Mutating a minibinder against the ribonuclease VapC

The target is the ribonuclease VapC from Sphingobium: MTFSLDANTIIALFKGNKQVWKNLERHSTLDCVVSSIVMHELYFGAFNSARVKENLDRIGALRFEVVDFARGDSRTAGEVRTNLARIGKPIGPLDTLIAGQALARGFTVITRNIREFSRVEGLSFENWED

The starting binder has 77 residues: MSLEERFIKTAKEFKGRGKKKIKNPKLRAKFKKILDKMLKKGIEKAKEARKQGVKDEELEEDFETALFLLYLNFLRQ

Modelled complex:
């Protein structure tokens, strides 16, 4: 089982969230990945912060596999976006990309945004901050 | 307890985790060696940042998280 960690989960890790830490120890960390889309969110947060160098150092210390956003992910994300638009329940555009990649690859999304990701049919997701 | 004493306590906790969870003896020794370096440098860096007005809670959080990330890296091996 492969877990795709979202940006908020990584930020919670950086802030010492004990439930996130316990889940990372309990599960094999080789089963955790970070989408390149999430990496982009983390870098944006770092460059937009008061402590740029320190936050870049934190990101640089991550050793999870980074999964590039590929053509097959794009196809599935397009389907997700279209389906959500047709039922009038869109989610954030970056979350759509994360969900599409997770569906295409069989990942479980780790997020506290349960309400938004629950709108994506067939997606597996968990909240590690609880 | 002083900031330095709290850093030392945190380092001791992660040394204990490493002894329990890192099975390869060579990796365990390497983990401890790097952790000791991080403790020494962490205390030096924290003293400087404190002079610049960084709060003790933030310094403790930064150090503890850095040790957790080191520990996770050795668990992956």
């Amino acid at each position: 089982m492969t877990f795709s960690l979202d940006a908020n989960t990584i930020i919670a890790l950086f802030k010492g969230n004990k439930q996130v830490w316990k889940n990372l120890e309990r599960h094999s960390t080789l089963d955790c990945v970070v989408s390149s889309i999430v990496m982009h969110e983390l870098y944006f947060g770092a460059f937009n912060s008061a402590r740029v160098k320190e936050n870049l150092d934190r990101i640089g210390a991550l050793r999870f596999e980074v999964v590039d956003f590929a053509r097959g992910d794009s196809r599935t994300a397009g389907e997700v976006r279209t389906n959500l638009a047709r039922i009038g329940k869109p989610i954030g555009p970056l979350d759509t990309l994360i969900a599409g990649q997770a569906l295409a690859r069989g990942f479980t999304v780790i997020t506290r945004n349960i309400r938004e990701f629950s709108r994506v049919e067939g997606l597996s997701f968990e909240n590690w901050e609880d | 307890m002083s900031l330095e004493e709290r850093f030392i306590k945190t380092a001791k906790e992660f040394k204990g985790r490493g002894k329990k969870k890192i099975k390869n003896p060579k990796l365990r020794a390497k983990f401890k060696k790097i952790l000791d370096k991080m403790l020494k440098k962490g205390i030096e860096k924290a003293k400087e940042a404190r002079k610049q007005g960084v709060k003790d809670e933030e310094l403790e959080e930064d150090f503890e998280t850095a040790l957790f990330l080191l520990y996770l890296n050795f668990l992956r091996q």

The largely helical site on the target combines hydrophobic residues (Leu13, Phe14, Trp21, Leu24) with charged ones (Lys15, Glu25, Arg51, Arg58, Arg63). The binder meets it with its third helix, helped by its first. All structures and binding effects here are predicted by computation, not measured. Each candidate mutates the binder and is compared with the current lead, initially the starting design.

1. What happens with asparagine in place of Arg17, which forms a salt bridge with target Glu25, and methionine in place of Leu72, which rests on target Leu24? The candidate ranks far lower, and no reliable complex emerges. Losing the charge pair, the leucine's fit or both may be responsible.

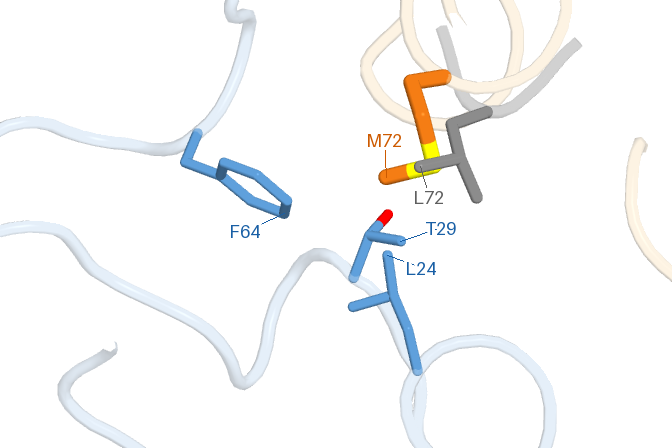
Methionine (orange) in place of Leu72 (gray), with target Leu24, Thr29 and Phe64 (blue). Here and below, any dashes link polar atoms that lie close in one sampled model; a bond that most other predictions lack is treated as absent in the text.

2. What about glutamate in place of Thr65 and tyrosine in place of Phe68? The threonine touches target Phe14 and hydrogen-bonds to its backbone, while the ring meets target Trp21, Leu24 and Glu25. The modelled interaction gets much weaker, with no dependable placement. This hydrophobic patch probably accommodates a charge or an added hydroxyl poorly.

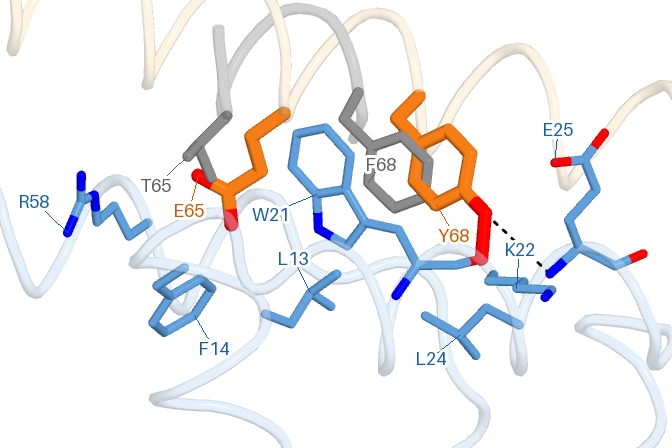
Glutamate in place of Thr65 and tyrosine in place of Phe68, near target Phe14, Trp21 and Leu24.

3. Does lysine in place of Arg17, the partner of target Glu25, matter alongside glutamate in place of Lys37, a second-helix residue without steady target contact? The ranking is about unchanged, and the current lead stays. Lysine keeps the salt bridge, suggesting that either positive group serves, and Glu37 remains unengaged. Binder Leu69 gains target Phe14, while binder Phe14 leaves target Trp21.

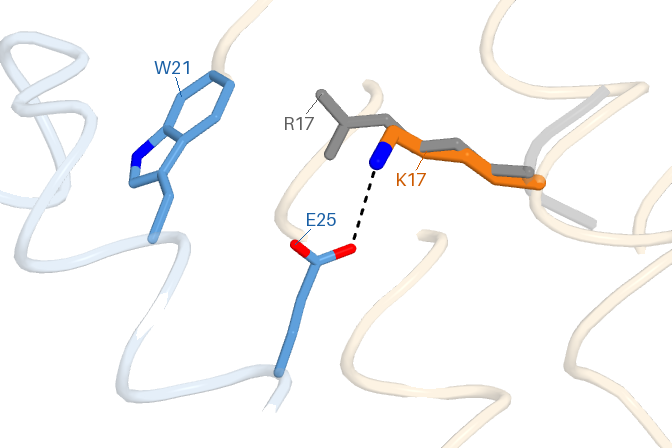
Lysine in place of Arg17, with target Trp21 and Glu25.

4. How does the site receive tryptophan in place of Glu61 and phenylalanine in place of Glu64? Glu61 lies against target Lys15, while Glu64 pairs with target Lys18 and touches target Trp21. The candidate is far inferior by the score and has no convincing binding mode. The rings may be too bulky here.

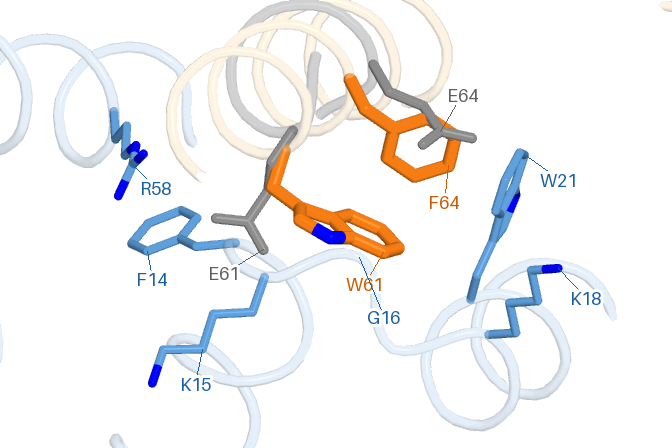
Tryptophan in place of Glu61 and phenylalanine in place of Glu64, near target Lys15, Lys18 and Trp21.

5. What of glutamine in place of Glu61, beside target Lys15, with leucine in place of Phe68, against target Trp21, Leu24 and Glu25? Together they are expected to reduce affinity sharply, and the binder's position becomes uncertain. Leucine may fail to replace the broad aromatic face, though glutamine could also contribute.

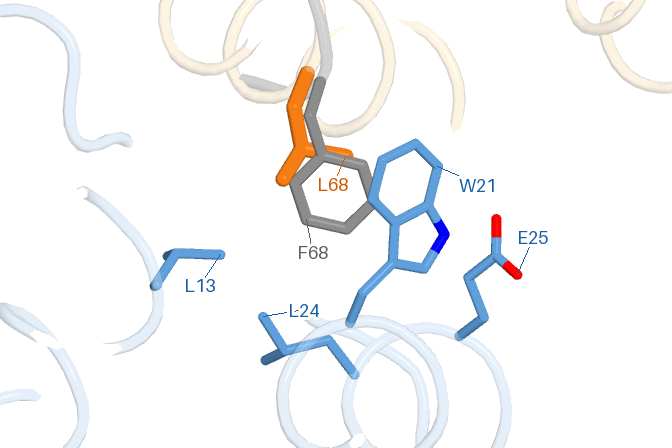
Leucine in place of Phe68, with target Leu13, Trp21, Leu24 and Glu25.

6. What follows from tyrosine in place of binder Phe14, which touches target Trp21, and phenylalanine in place of Tyr71, which hydrogen-bonds to target Glu25? The candidate ranks much lower. The binder sits differently, with Tyr14 on target Ser49 and Ala50, and Phe71 on target Asn48 and Ser49. The lost hydrogen bond may have helped fix its orientation.

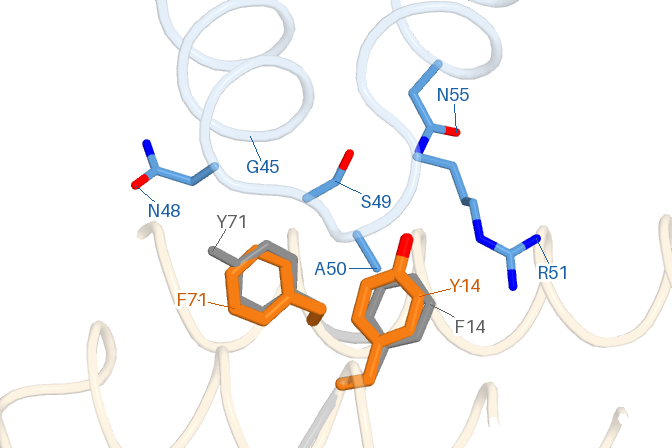
Tyrosine in place of Phe14 and phenylalanine in place of Tyr71, near target Asn48, Ser49 and Ala50, with the old binder overlaid on the new pose.

7. How about arginine in place of Glu64, which meets target Lys18 and Trp21, and serine in place of Tyr71, the partner of target Glu25? The modelled interaction gets far weaker. Arg64 only grazes target Trp21 and Ser71 holds nothing steadily, although binder Lys21, Val54 and Phe68 gain target Glu25, Arg51 and Leu13, respectively. Serine is probably too short, and target Lys18 may repel arginine.

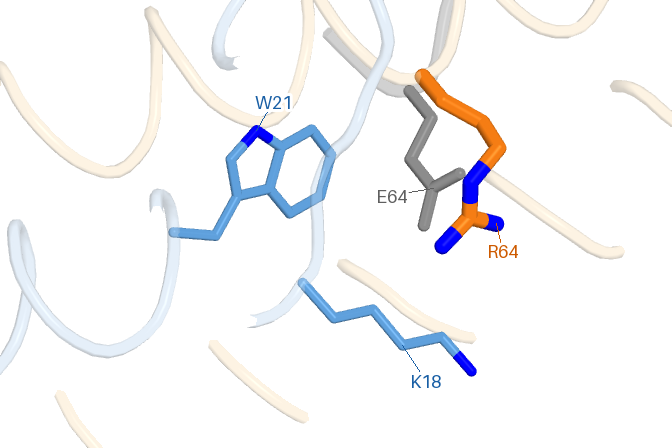
Arginine in place of Glu64, with target Lys18 and Trp21.

8. What comes of arginine in place of Asp62, salt-bridged to target Arg51 and Arg58, and tyrosine in place of Leu69, lying on target Leu13? By the score this is far inferior, and no trustworthy complex forms. The reversed charge likely repels both target arginines, and tyrosine may crowd its neighbours.

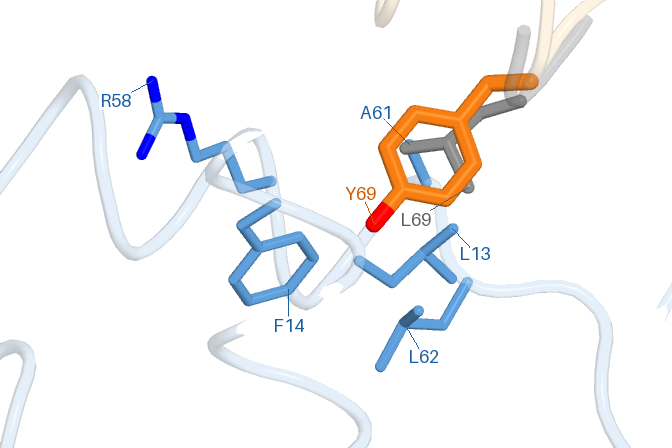
Tyrosine in place of Leu69, with target Leu13, Phe14 and Ala61.

9. What about leucine in place of Ile22, a loop residue without steady target contact, and leucine in place of Glu61, against target Lys15? The candidate ranks higher and becomes the current lead, carrying both mutations forward. Leu22 stays unengaged, Leu61 keeps the lysine contact, and binder Phe14 leaves target Trp21. Leucine may suit the hydrocarbon stretch of that lysine, though the loop change could also matter.

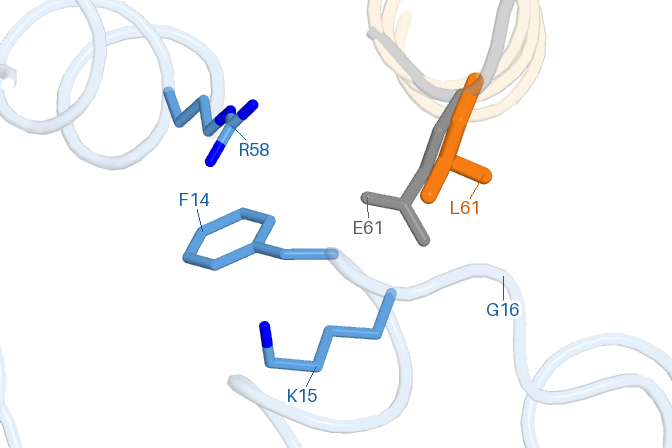
Leucine in place of Glu61, with target Phe14, Lys15 and Gly16.

10. How does the binder fare with valine in place of Leu61, on target Lys15, and tyrosine in place of Leu69, on target Leu13? The pair is expected to reduce affinity greatly, and no clear placement emerges. Tyr69 has now accompanied two steep drops, hinting at limited room, although it is not tested alone.

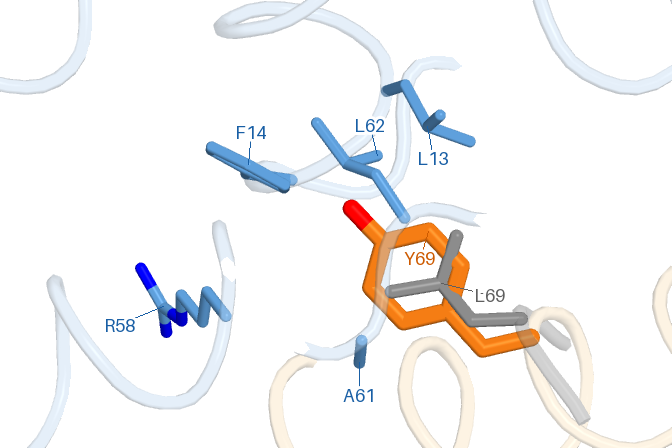
Tyrosine in place of Leu69, near target Leu13, Arg58 and Leu62.

11. What happens with aspartate in place of Phe68, now against target Trp21 and Leu24, and lysine in place of Asn73, against target Arg63? The candidate ranks far lower, and its contacts cannot be assigned reliably. Plausibly, aspartate is costly to bury and lysine is repelled by the arginine.

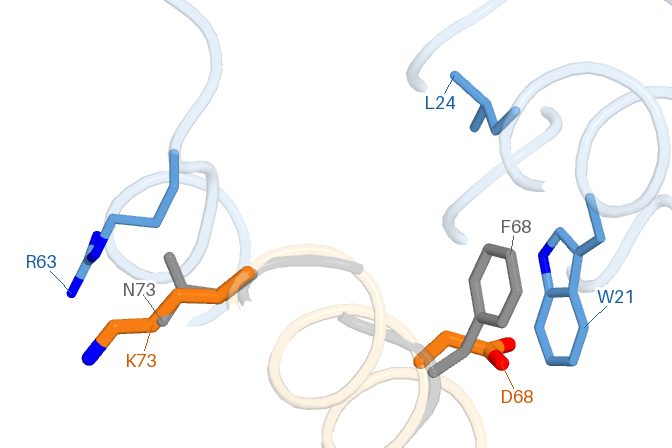
Aspartate in place of Phe68 and lysine in place of Asn73, overlaid on the earlier pose with target Trp21, Leu24 and Arg63.

12. What of tyrosine in place of Phe31, in the second helix without steady target contact, and glutamate back in place of Leu61, on target Lys15? The modelled interaction gets weaker. Tyr31 stays unengaged and Glu61 only brushes the lysine. Binder Phe68 gains target Glu25 and binder Asn73 hydrogen-bonds to the backbone of target Ala61, but binder Leu72 loses target Thr29. This supports leucine at position 61 without isolating its effect.

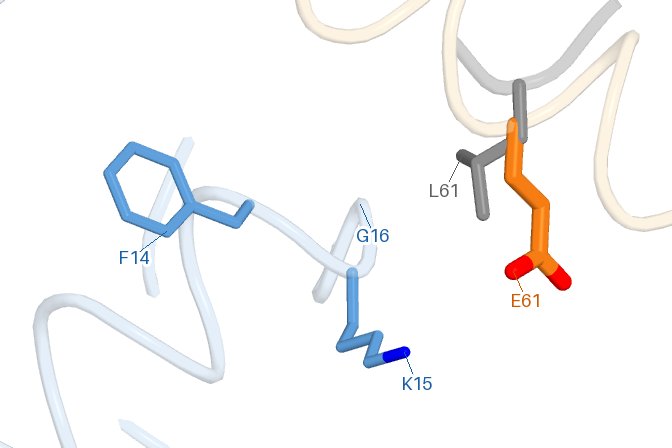
Glutamate in place of Leu61, with target Phe14, Lys15 and Gly16.

13. How does the site respond to alanine in place of Phe68, on target Trp21 and Leu24, and phenylalanine in place of Tyr71, hydrogen-bonded to target Glu25? The result is far inferior by the score, with no settled arrangement. Removing both a ring and a hydroxyl probably costs hydrophobic contact and a polar anchor.

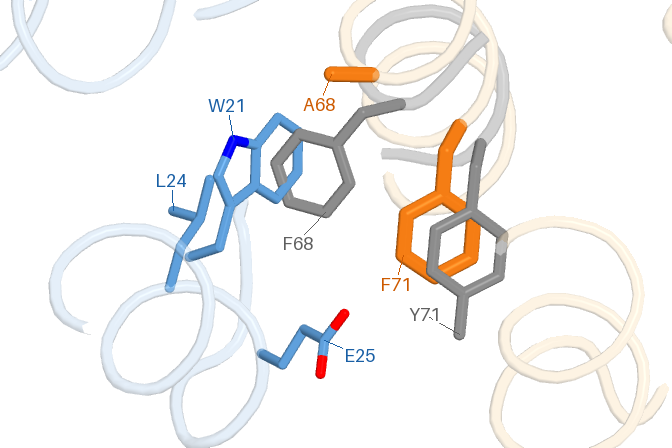
Alanine in place of Phe68 and phenylalanine in place of Tyr71, near target Trp21, Leu24 and Glu25.

14. What if alanine in place of Phe68, on that same patch, comes with alanine in place of Leu75, which just skims target Glu25? This too ranks much lower and lacks a reliable complex. The missing ring, common to both candidates, is the likeliest cause.

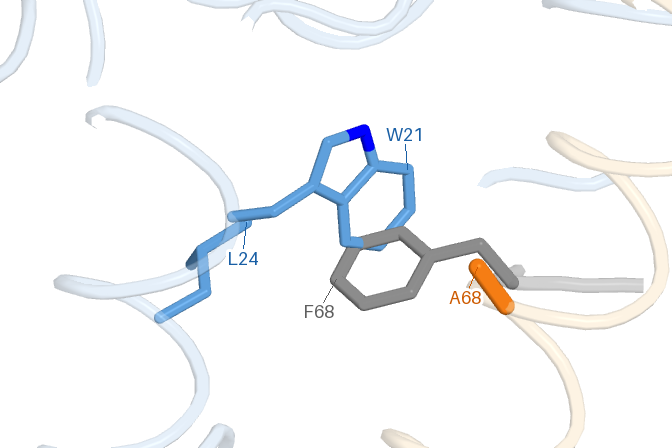
Alanine in place of Phe68, with target Trp21 and Leu24.

15. What follows from methionine in place of Leu69, on target Leu13, and alanine in place of Leu72, on target Leu24 and Thr29? The mutations are expected to reduce affinity steeply, and the binder cannot be placed with confidence. Alanine may leave a gap, while flexible methionine may fit less snugly.

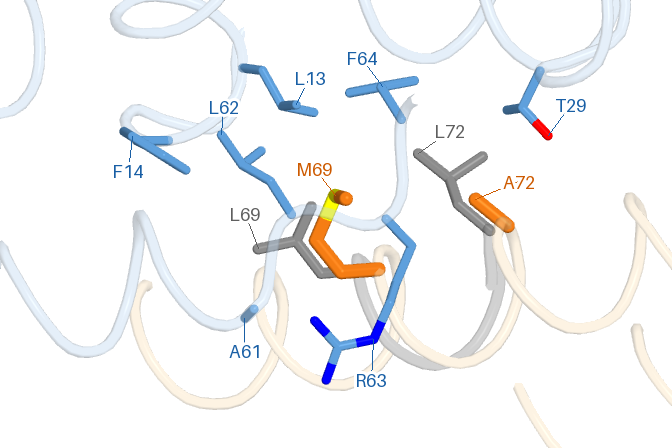
Methionine in place of Leu69 and alanine in place of Leu72, near target Leu13, Thr29 and Phe64.

16. How about aspartate in place of Leu61, against target Lys15, and isoleucine in place of Leu72, against target Leu24 and Thr29? The modelled interaction gets much weaker. Asp61 has no lasting contact and Ile72 shifts to target Phe64, while binder Phe68 gains target Leu13 and binder Asn73 hydrogen-bonds to the backbone of target Ala61. Side-chain reach and branching may both matter.

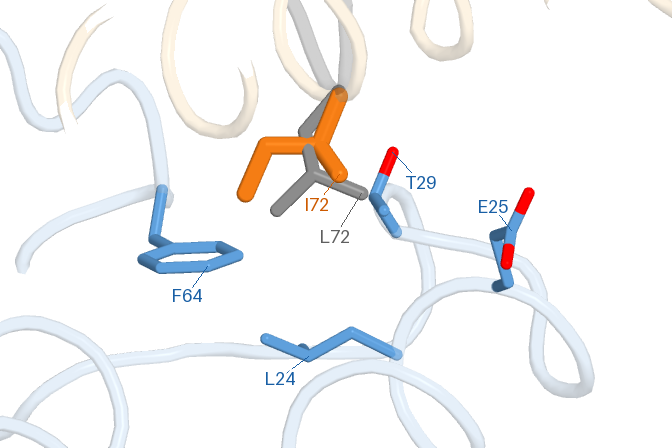
Isoleucine in place of Leu72, with target Leu24, Thr29 and Phe64.

17. What comes of alanine in place of Glu64, which pairs with target Lys18 and touches target Trp21, and valine in place of Thr65, which hydrogen-bonds to the backbone of target Phe14? The candidate is superior by the score and becomes the current lead. Ala64 only grazes target Trp21, Val65 rests on target Phe14, and binder Leu69 gains target Ala61. A more hydrophobic face may outweigh the lost polar bonds, but neither mutation can be credited alone.

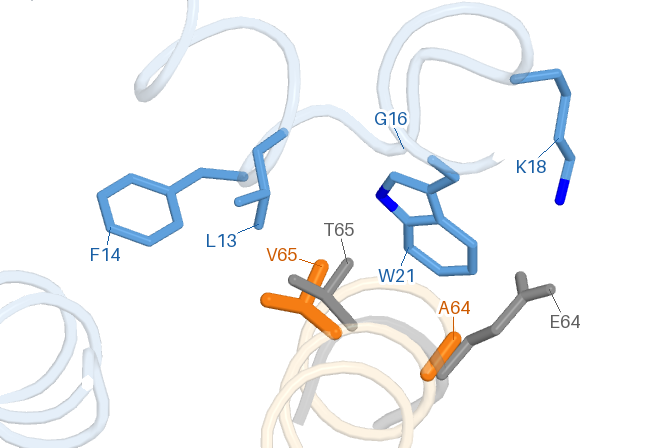
Alanine in place of Glu64 and valine in place of Thr65, near target Phe14, Lys18 and Trp21.

The best design carries Leu22, Leu61, Ala64 and Val65. It ranks far higher than the start, and its interface is confidently predicted.

Its sequence is: MSLEERFIKTAKEFKGRGKKKLKNPKLRAKFKKILDKMLKKGIEKAKEARKQGVKDEELELDFAVALFLLYLNFLRQ

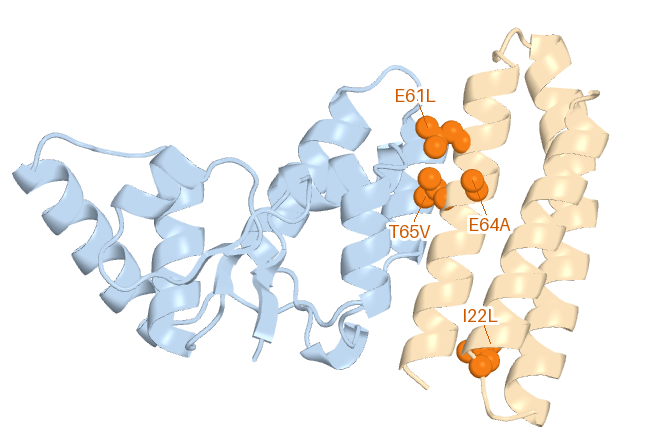
The final complex, with the target pale blue, the binder pale orange and side chains that differ from the start as orange spheres.

What, then, does this target want? The predictions favor a helix with a closely fitted hydrophobic face: aromatic Phe68 on target Trp21 and Leu24, Leu69 on target Leu13 and Ala61, Leu72 on target Leu24 and Thr29, Val65 on target Phe14, and Leu61 along target Lys15. Binder position 64 can be small, and binder Phe14 again touches target Trp21.

Around that face, they favor complementary polar groups. Binder Glu58 pairs with target Arg51, and binder Asp62 with target Arg51 and Arg58. A positive residue at binder position 17 and the hydroxyl of binder Tyr71 meet target Glu25, while binder Asn73 and Arg76 engage target Arg63.

Because the mutations come in pairs, individual preferences remain inferences. With that caution, the predictions argue against replacing the binder's Phe68, reshaping Leu69 or Leu72, removing the Tyr71 hydroxyl, putting acids at positions 61 or 65 or large rings at 61 and 64, and facing the target's positive residues with more positive charge.